Client: A tyrosine sits on a strand in the middle of the site on my target, a PqqD family protein from Victivallales.

The target sequence is: MTRAGFSAIYRDEKEIGAILFNAETGESYGLNPVAKAIWEGASAGVGREGIFEMLRQRFAGVPESARNDIDELINMLLNKGFLQNVPENNGGI

My starting nanobody is: QVQLQESGGGLVEAGGSLRLSCLGSGLFFTPLVMGWFRQAPGKEREFVASISISDGSTNYADSVKGRFTISRDNAKNTVYLQMSSLKPEDTAVYYCAGKYSSRSAVWGQGTQVTVSS

The predicted pose of the binder on its target:
């Protein structure tokens, strides 16, 4: 399961989305509203399936292929240090 | 990936007006800053205008201040350049550019603006 990266700084930009900043690397990204929702779920430890279900509730027309897109975004955010993997505890199911 | 598509270029008489549009497409990313640049034949690409997506602050090249206005429509993922009081010197290919990360920019293919005297 995932949490916000140690150096990740998040700024909510409301309907525009959000901005992520990595204080260690100085790198920034602008997230649109869908990607903002994905980051909020992943940074709170919600798994990929739970994020997919949340997106289908919040946004119209979310296809099954969005599962792959969610996975790609989470992996990118892990690579860039905006997310980190944390050990799952016994109650994390 | 992110792609940018300009539209609205064309032929216009001096003193006329045009509105350029830049439509952004991308699954996850919105730009931090959007801008317009232009390149006349045989010249270097030059800055025209920019807008910060977070706070809406704008910057303009001195040569276009008071004549051009950059604006955005976040719901449509579109940035506009309203050009007024056009001069032959404004003739160029106009490029939209967006900074989708602090380290890289995405460029559109350009749209031709030709101002006849």

How do they meet?

Consultant: That tyrosine is target Y29, numbering each chain sequentially rather than by an antibody scheme. The binder's CDR1 runs along that strand, hydrogen bonding to target G30 and N32 and reaching the nearby helices. CDR2 lies by target I16, and CDR3 by target E27, S28 and Y29. All structures and effects on binding here come from a model's predictions, not from measurement.

Client: What happens with F29L in CDR1, S54D in CDR2 and Y100R in CDR3?

Consultant: That variant scores far below the starting design, and the model cannot place it reliably. Binder F29 originally rests against target Y29, L31 and M76, while the other two positions only graze the target. Leucine may cover that hydrophobic patch less well, but the new charges could also be responsible.

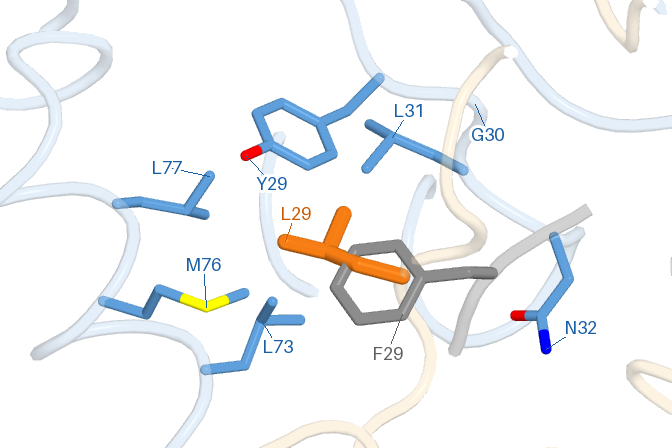
F29L near target Y29, L31 and M76, with the old side chain gray, the new one orange and target residues blue. These views use one predicted model apiece and draw its polar contacts as dashes; the text counts only contacts that most of the models share.

Client: And S102R alone, in CDR3?

Consultant: It is predicted to weaken binding. The serine hydrogen bonds to the backbone of target S28, a job suited to a short polar side chain. With arginine, no dependable pose emerges.

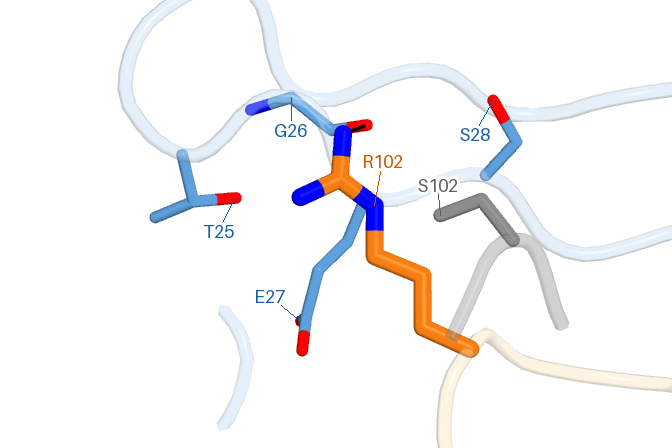
S102R beside target T25, G26, E27 and S28.

Client: Suppose S102R comes with T30I in CDR1 and S52R in CDR2?

Consultant: Together they outperform the start in silico, and this becomes the working design. Binder I30 keeps threonine's backbone hydrogen bond to target G30 and its contacts with target L31 and N32, while adding target I16, a natural hydrophobic partner. Binder R102 trades target S28 for a hydrogen bond to the backbone of target G26, and binder R103 loses its hold on target T25 and E27. Position 52 makes no lasting contact either way. Isoleucine is a plausible contributor, though this variant doesn't isolate it.

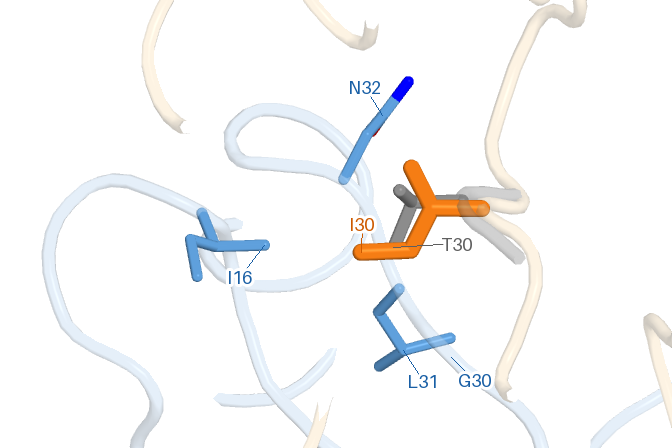
T30I among target I16, G30, L31 and N32.

Client: What does S54A do in CDR2?

Consultant: It scores level with the working design, so serine stays. Both small side chains merely brush target R11, E13 and I19, which suggests the hydroxyl contributes little.

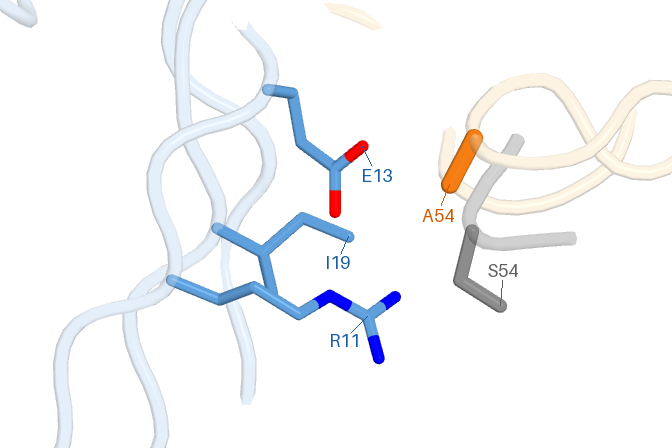
S54A near target R11, E13 and I19.

Client: How about I30T, with R103G and A105D in CDR3?

Consultant: Expect a large reduction in affinity. The complex no longer settles into a credible arrangement. Binder R103 only skims target E27 beforehand, and A105 has no regular partner. Threonine gives up the isoleucine that reaches target I16 while R102 remains, which may echo S102R alone, but the CDR3 mutations could matter too.

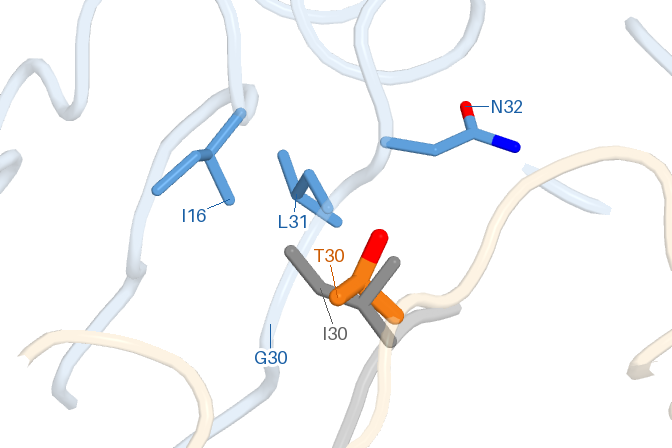
I30T with target I16, G30, L31 and N32.

Client: And Y100M, also in CDR3?

Consultant: This mutation is predicted to strengthen binding, and it joins the working design. Tyrosine and methionine both sit at the fringe of target S28 and Y29, so the contacts don't explain the gain.

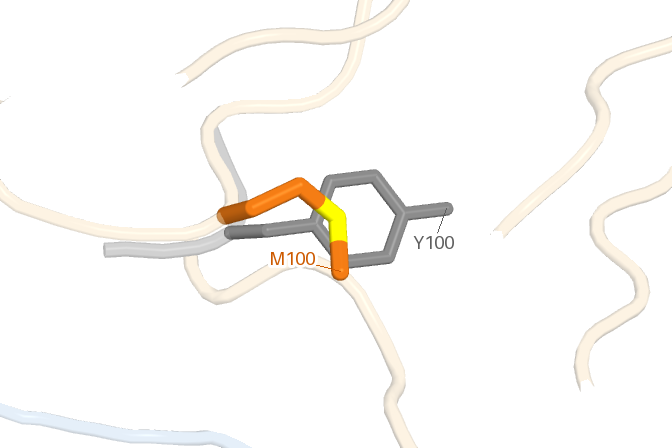
Y100M, with no target residue close enough to be drawn.

Client: What if S54F is combined with R103G and A105D?

Consultant: The variant scores above the working design, and all three mutations carry forward. Where serine hardly reaches the target, binder F54 lies against target E13, I16, A18, I19 and G30. An aromatic ring suits this mostly nonpolar surface, where the small alanine and glycine plausibly leave it room. Positions 103 and 105 stay clear of the target before and after.

Elsewhere, binder S101 gains contact with target Y29. Binder L32 lets go of target I19, binder I53 leaves target I16, and binder G26 loses a backbone hydrogen bond to target N32. The ring looks like the source of the gain, though this variant alone can't establish that.

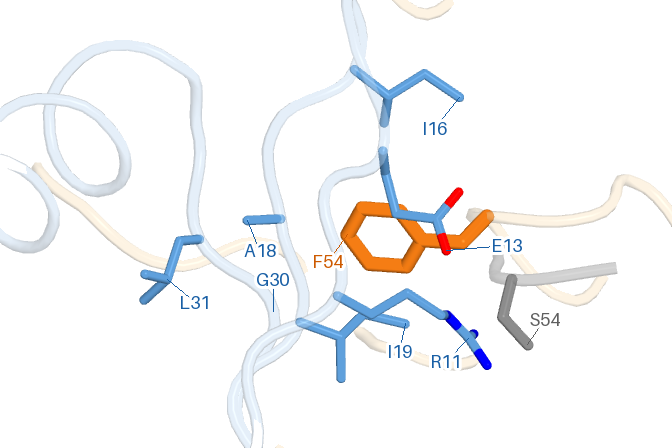
S54F among target E13, I16, A18, I19 and G30.

Client: How do L27S and L32Y in CDR1 fare with F54I?

Consultant: They underperform heavily in silico, leaving the binder's placement uncertain. In the working design, binder L27 leans on target D69 and hydrogen bonds through its backbone to target N32, while binder L32 touches target S28. Shrinking one leucine, enlarging the other and replacing the flat ring could each disturb the fit.

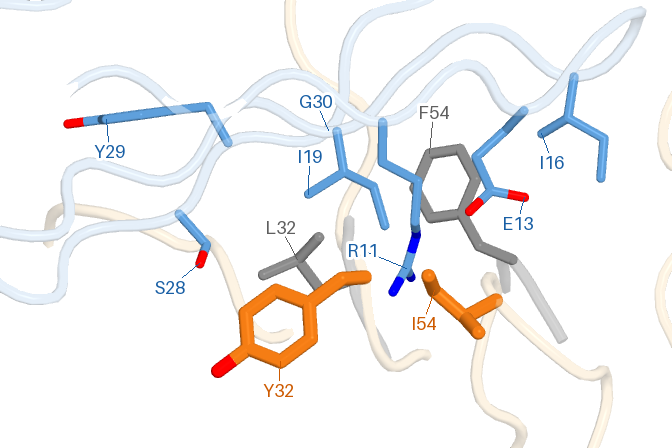
F54I and L32Y laid onto the earlier design's pose, near target I16, I19, S28 and Y29.

Client: What about I30A, F54S and G103R?

Consultant: The combination is expected to reduce affinity sharply, and it yields no trustworthy pose. It trims binder I30, which lies against target L31 and N32, and removes the ring beside target I16 and I19. Lost hydrophobic surface is a reasonable suspect, although I can't apportion the effect or exclude the returning arginine.

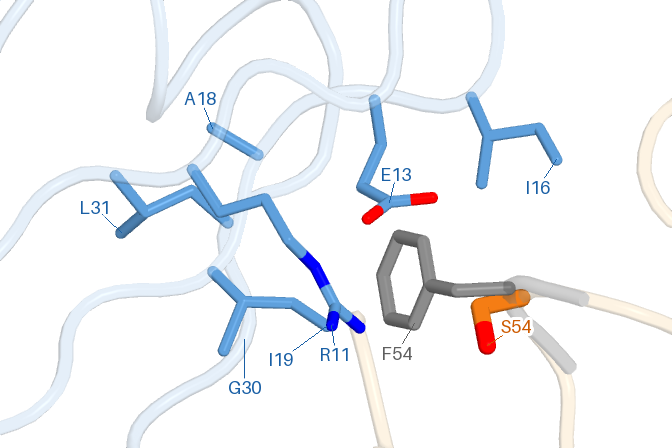
F54S near target R11, E13, I16, A18 and I19.

Client: What is the prediction for S101K in CDR3?

Consultant: It scores below the working design. Serine simply rests against target Y29. Lysine keeps that contact, hydrogen bonds to the tyrosine and forms a salt bridge with target E27, but it also brings positive charge close to target K80. Repulsion or the added bulk may outweigh the new bonds.

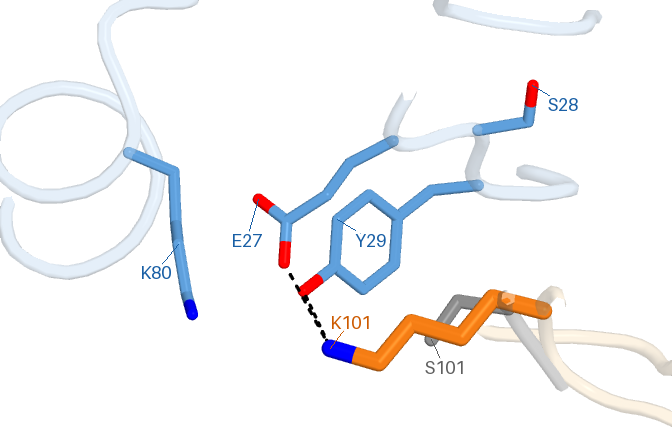
S101K among target E27, S28, Y29 and K80.

Client: And F28S and F29L in CDR1, together with S101P?

Consultant: Binding is predicted to weaken greatly, with no convincing complex to inspect. Binder F28 normally nestles against target A35, I38, D69 and L73, and binder F29 against target Y29, L31, L73 and M76. Removing both rings probably leaves much of that helical surface uncovered, and proline may also constrain CDR3.

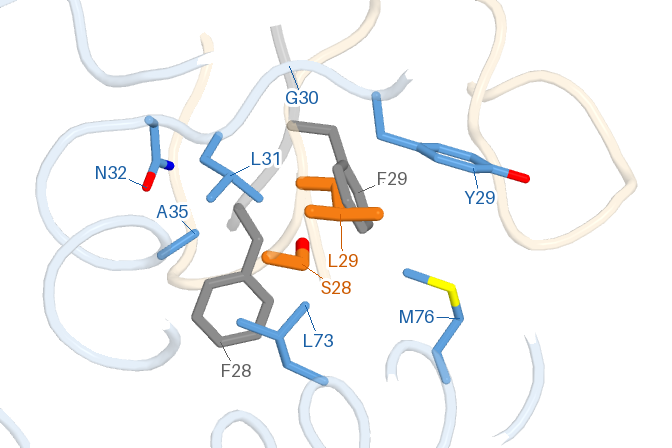
F29L and F28S near target Y29, L31, A35, L73 and M76.

Client: What does F54S do by itself?

Consultant: It underperforms the working design in silico. Serine loses the ring's broad contact and only brushes target E13 and I19. Binder L32 picks up target I19 and Y29, and binder I53 returns to target I16, apparently without compensating. Because binder G103 and D105 remain, this comparison shows that F54 itself contributes to the predicted binding.

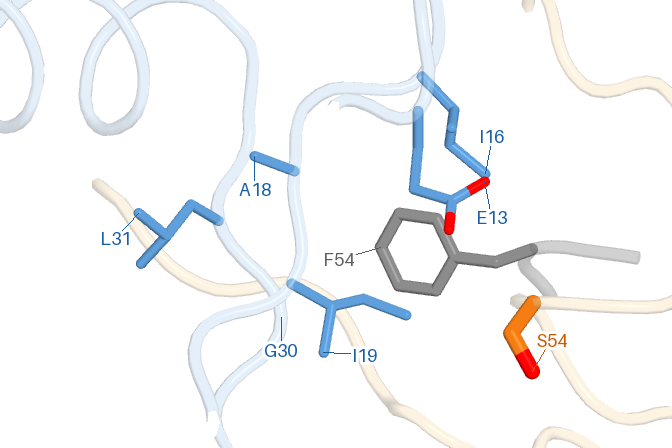
F54S beside target E13, I16, A18, I19 and G30.

Client: How does the set L27H, F54Y and S101L compare?

Consultant: It lands far below the working design's score, and the model finds no reliable placement. Histidine replaces the leucine by target D69, tyrosine adds a hydroxyl to the ring by target I19, and leucine adds bulk by target Y29. Any of these could spoil the fit.

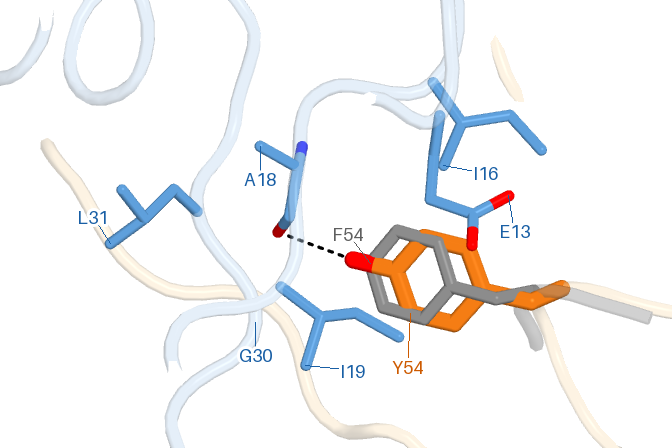
F54Y near target E13, I16, A18 and I19.

Client: And S101I alone?

Consultant: A steep drop in affinity is expected. Isoleucine touches target Y29 just as serine does, so the contacts offer no explanation. Since lysine also scores below serine, this CDR3 position may simply prefer a small residue.

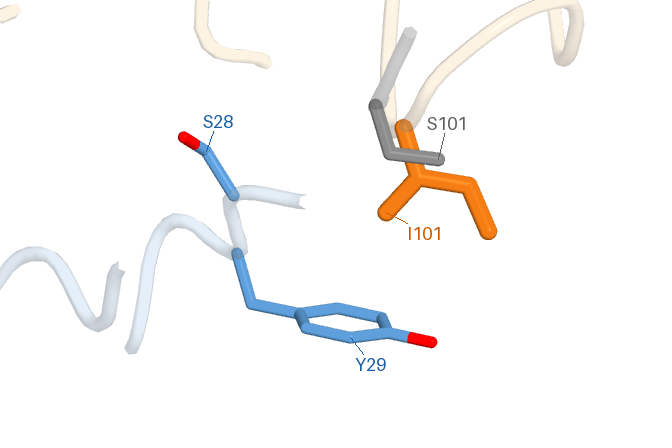
S101I next to target S28 and Y29.

Client: What about F54N?

Consultant: Asparagine is predicted to weaken binding. Like serine, it makes only glancing contact with target E13 and I19. Binder L32 and I53 regain target I19 and I16 respectively, and binder G26 recovers its backbone hydrogen bond to target N32. A small polar amide seems a poor substitute for the ring even so.

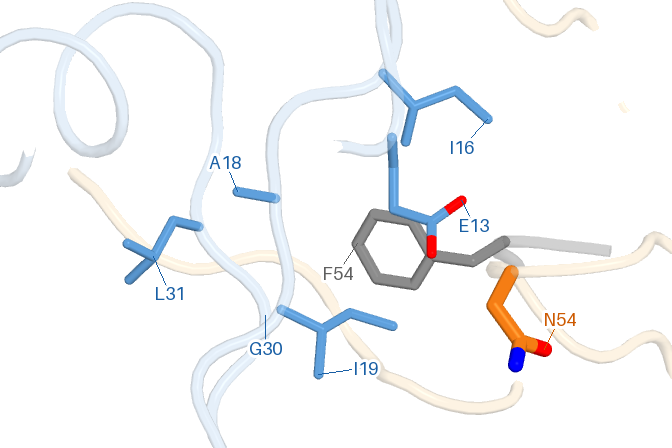
F54N among target E13, I16, A18, I19 and G30.

Client: Suppose CDR1 takes G26T, F28S and F29Y?

Consultant: That variant underperforms by a wide margin in silico, and its pose is unresolved. Binder G26 sits at the edge of target N32, where threonine could stiffen the loop. The other mutations remove the ring by target I38 and add a hydroxyl to the ring by target M76. Their effects can't be separated.

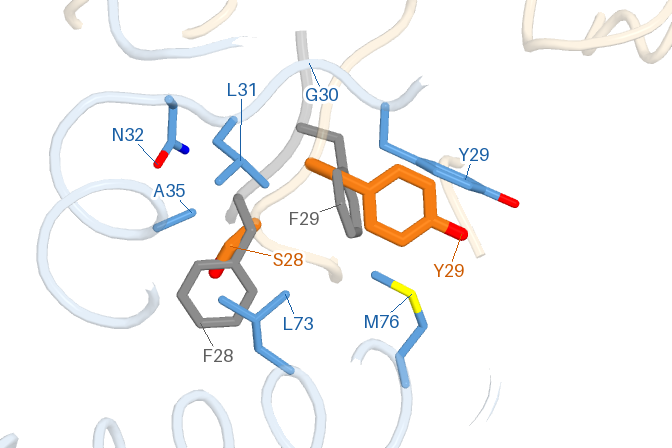
F28S and F29Y near target Y29, L31, A35, L73 and M76.

Client: What happens with just F28Y?

Consultant: It scores far below the working design. Tyrosine keeps the backbone hydrogen bond with target N32 and still meets target A35, I38, D69 and L73, so no lost contact accounts for it. My inference is that this largely hydrophobic pocket tolerates polar groups poorly, since burying a hydroxyl means stripping away its water.

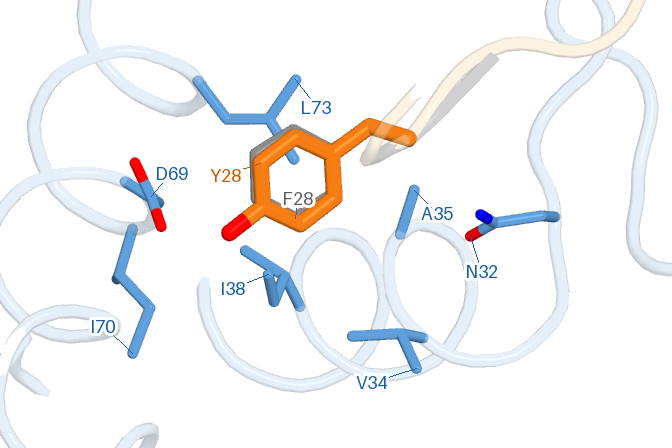
F28Y among target N32, A35, I38, D69 and L73.

Client: And F28H?

Consultant: Histidine is expected to reduce affinity markedly. It retains the backbone bond with target N32 and the contacts with target A35, D69 and L73. It even adds a hydrogen bond to the backbone of target D69, but it loses target I38. This too fits a pocket that prefers a wholly nonpolar ring.

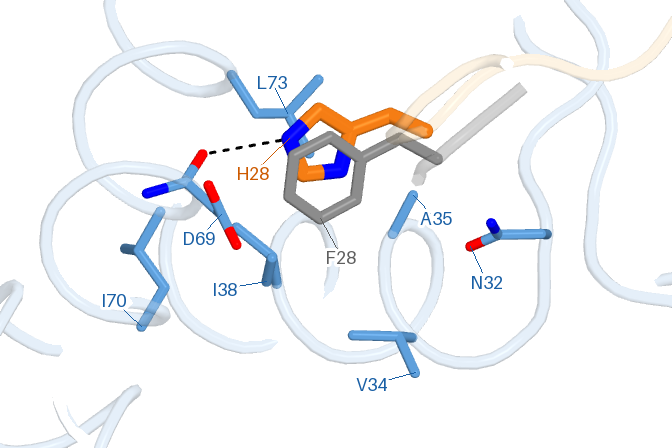
F28H among target N32, A35, I38, D69 and L73.

Client: How about L32P, F54Y and S101H?

Consultant: These are predicted to weaken binding severely, and no pose can be trusted. Proline replaces the leucine against target S28 and could distort the binder's backbone. Tyrosine makes the ring by target I19 more polar, and histidine enlarges the residue beside target Y29. None can be singled out.

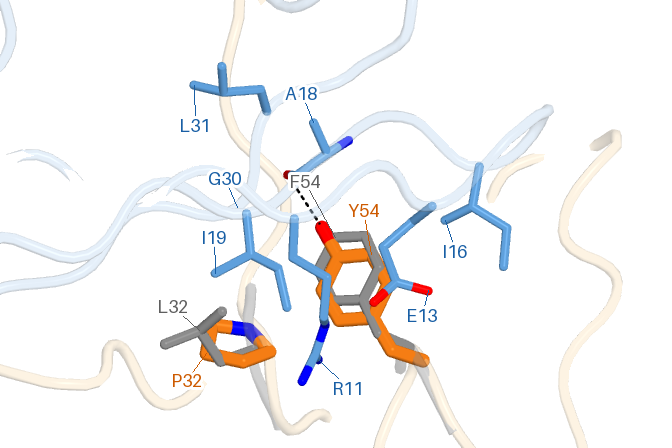
F54Y and L32P near target E13, I16, A18, I19 and G30.

Client: Which design comes out best overall?

Consultant: The one carrying T30I, S52R, S54F, Y100M, S102R, R103G and A105D. It scores far above the start, and its predicted interface is confident.

Its sequence is: QVQLQESGGGLVEAGGSLRLSCLGSGLFFIPLVMGWFRQAPGKEREFVASIRIFDGSTNYADSVKGRFTISRDNAKNTVYLQMSSLKPEDTAVYYCAGKMSRGSDVWGQGTQVTVSS

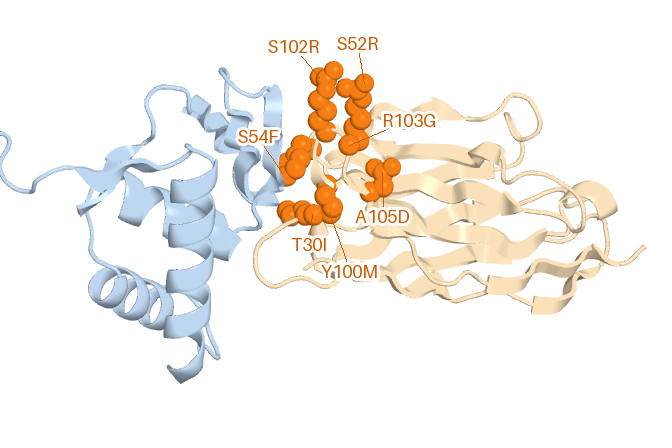
The whole final complex, with the target pale blue, the binder pale orange and side chains that differ from the start as orange spheres.

Client: So what does this target want from a binder?

Consultant: The predictions favor a hydrophobic CDR1 whose backbone hydrogen bonds to target G30 and N32. Binder position 28 wants phenylalanine against target A35, I38 and L73. Position 54 in CDR2 also favors phenylalanine, over target I16, A18 and I19, with framework N74 touching target I16 nearby. Position 101 does best as a small serine beside target Y29.

Binder F29 covers target Y29, L31, L73 and M76, flanked by binder L27, I30 and L32. These nonpolar side chains look worth keeping, though they change only in combination with other mutations. Methionine is favored over tyrosine at position 100, for unclear reasons.

The predictions argue against polar rings at binder position 28, small polar residues at 54, and lysine or isoleucine at 101. At this site, an added hydrogen bond or salt bridge does not by itself mean stronger predicted binding.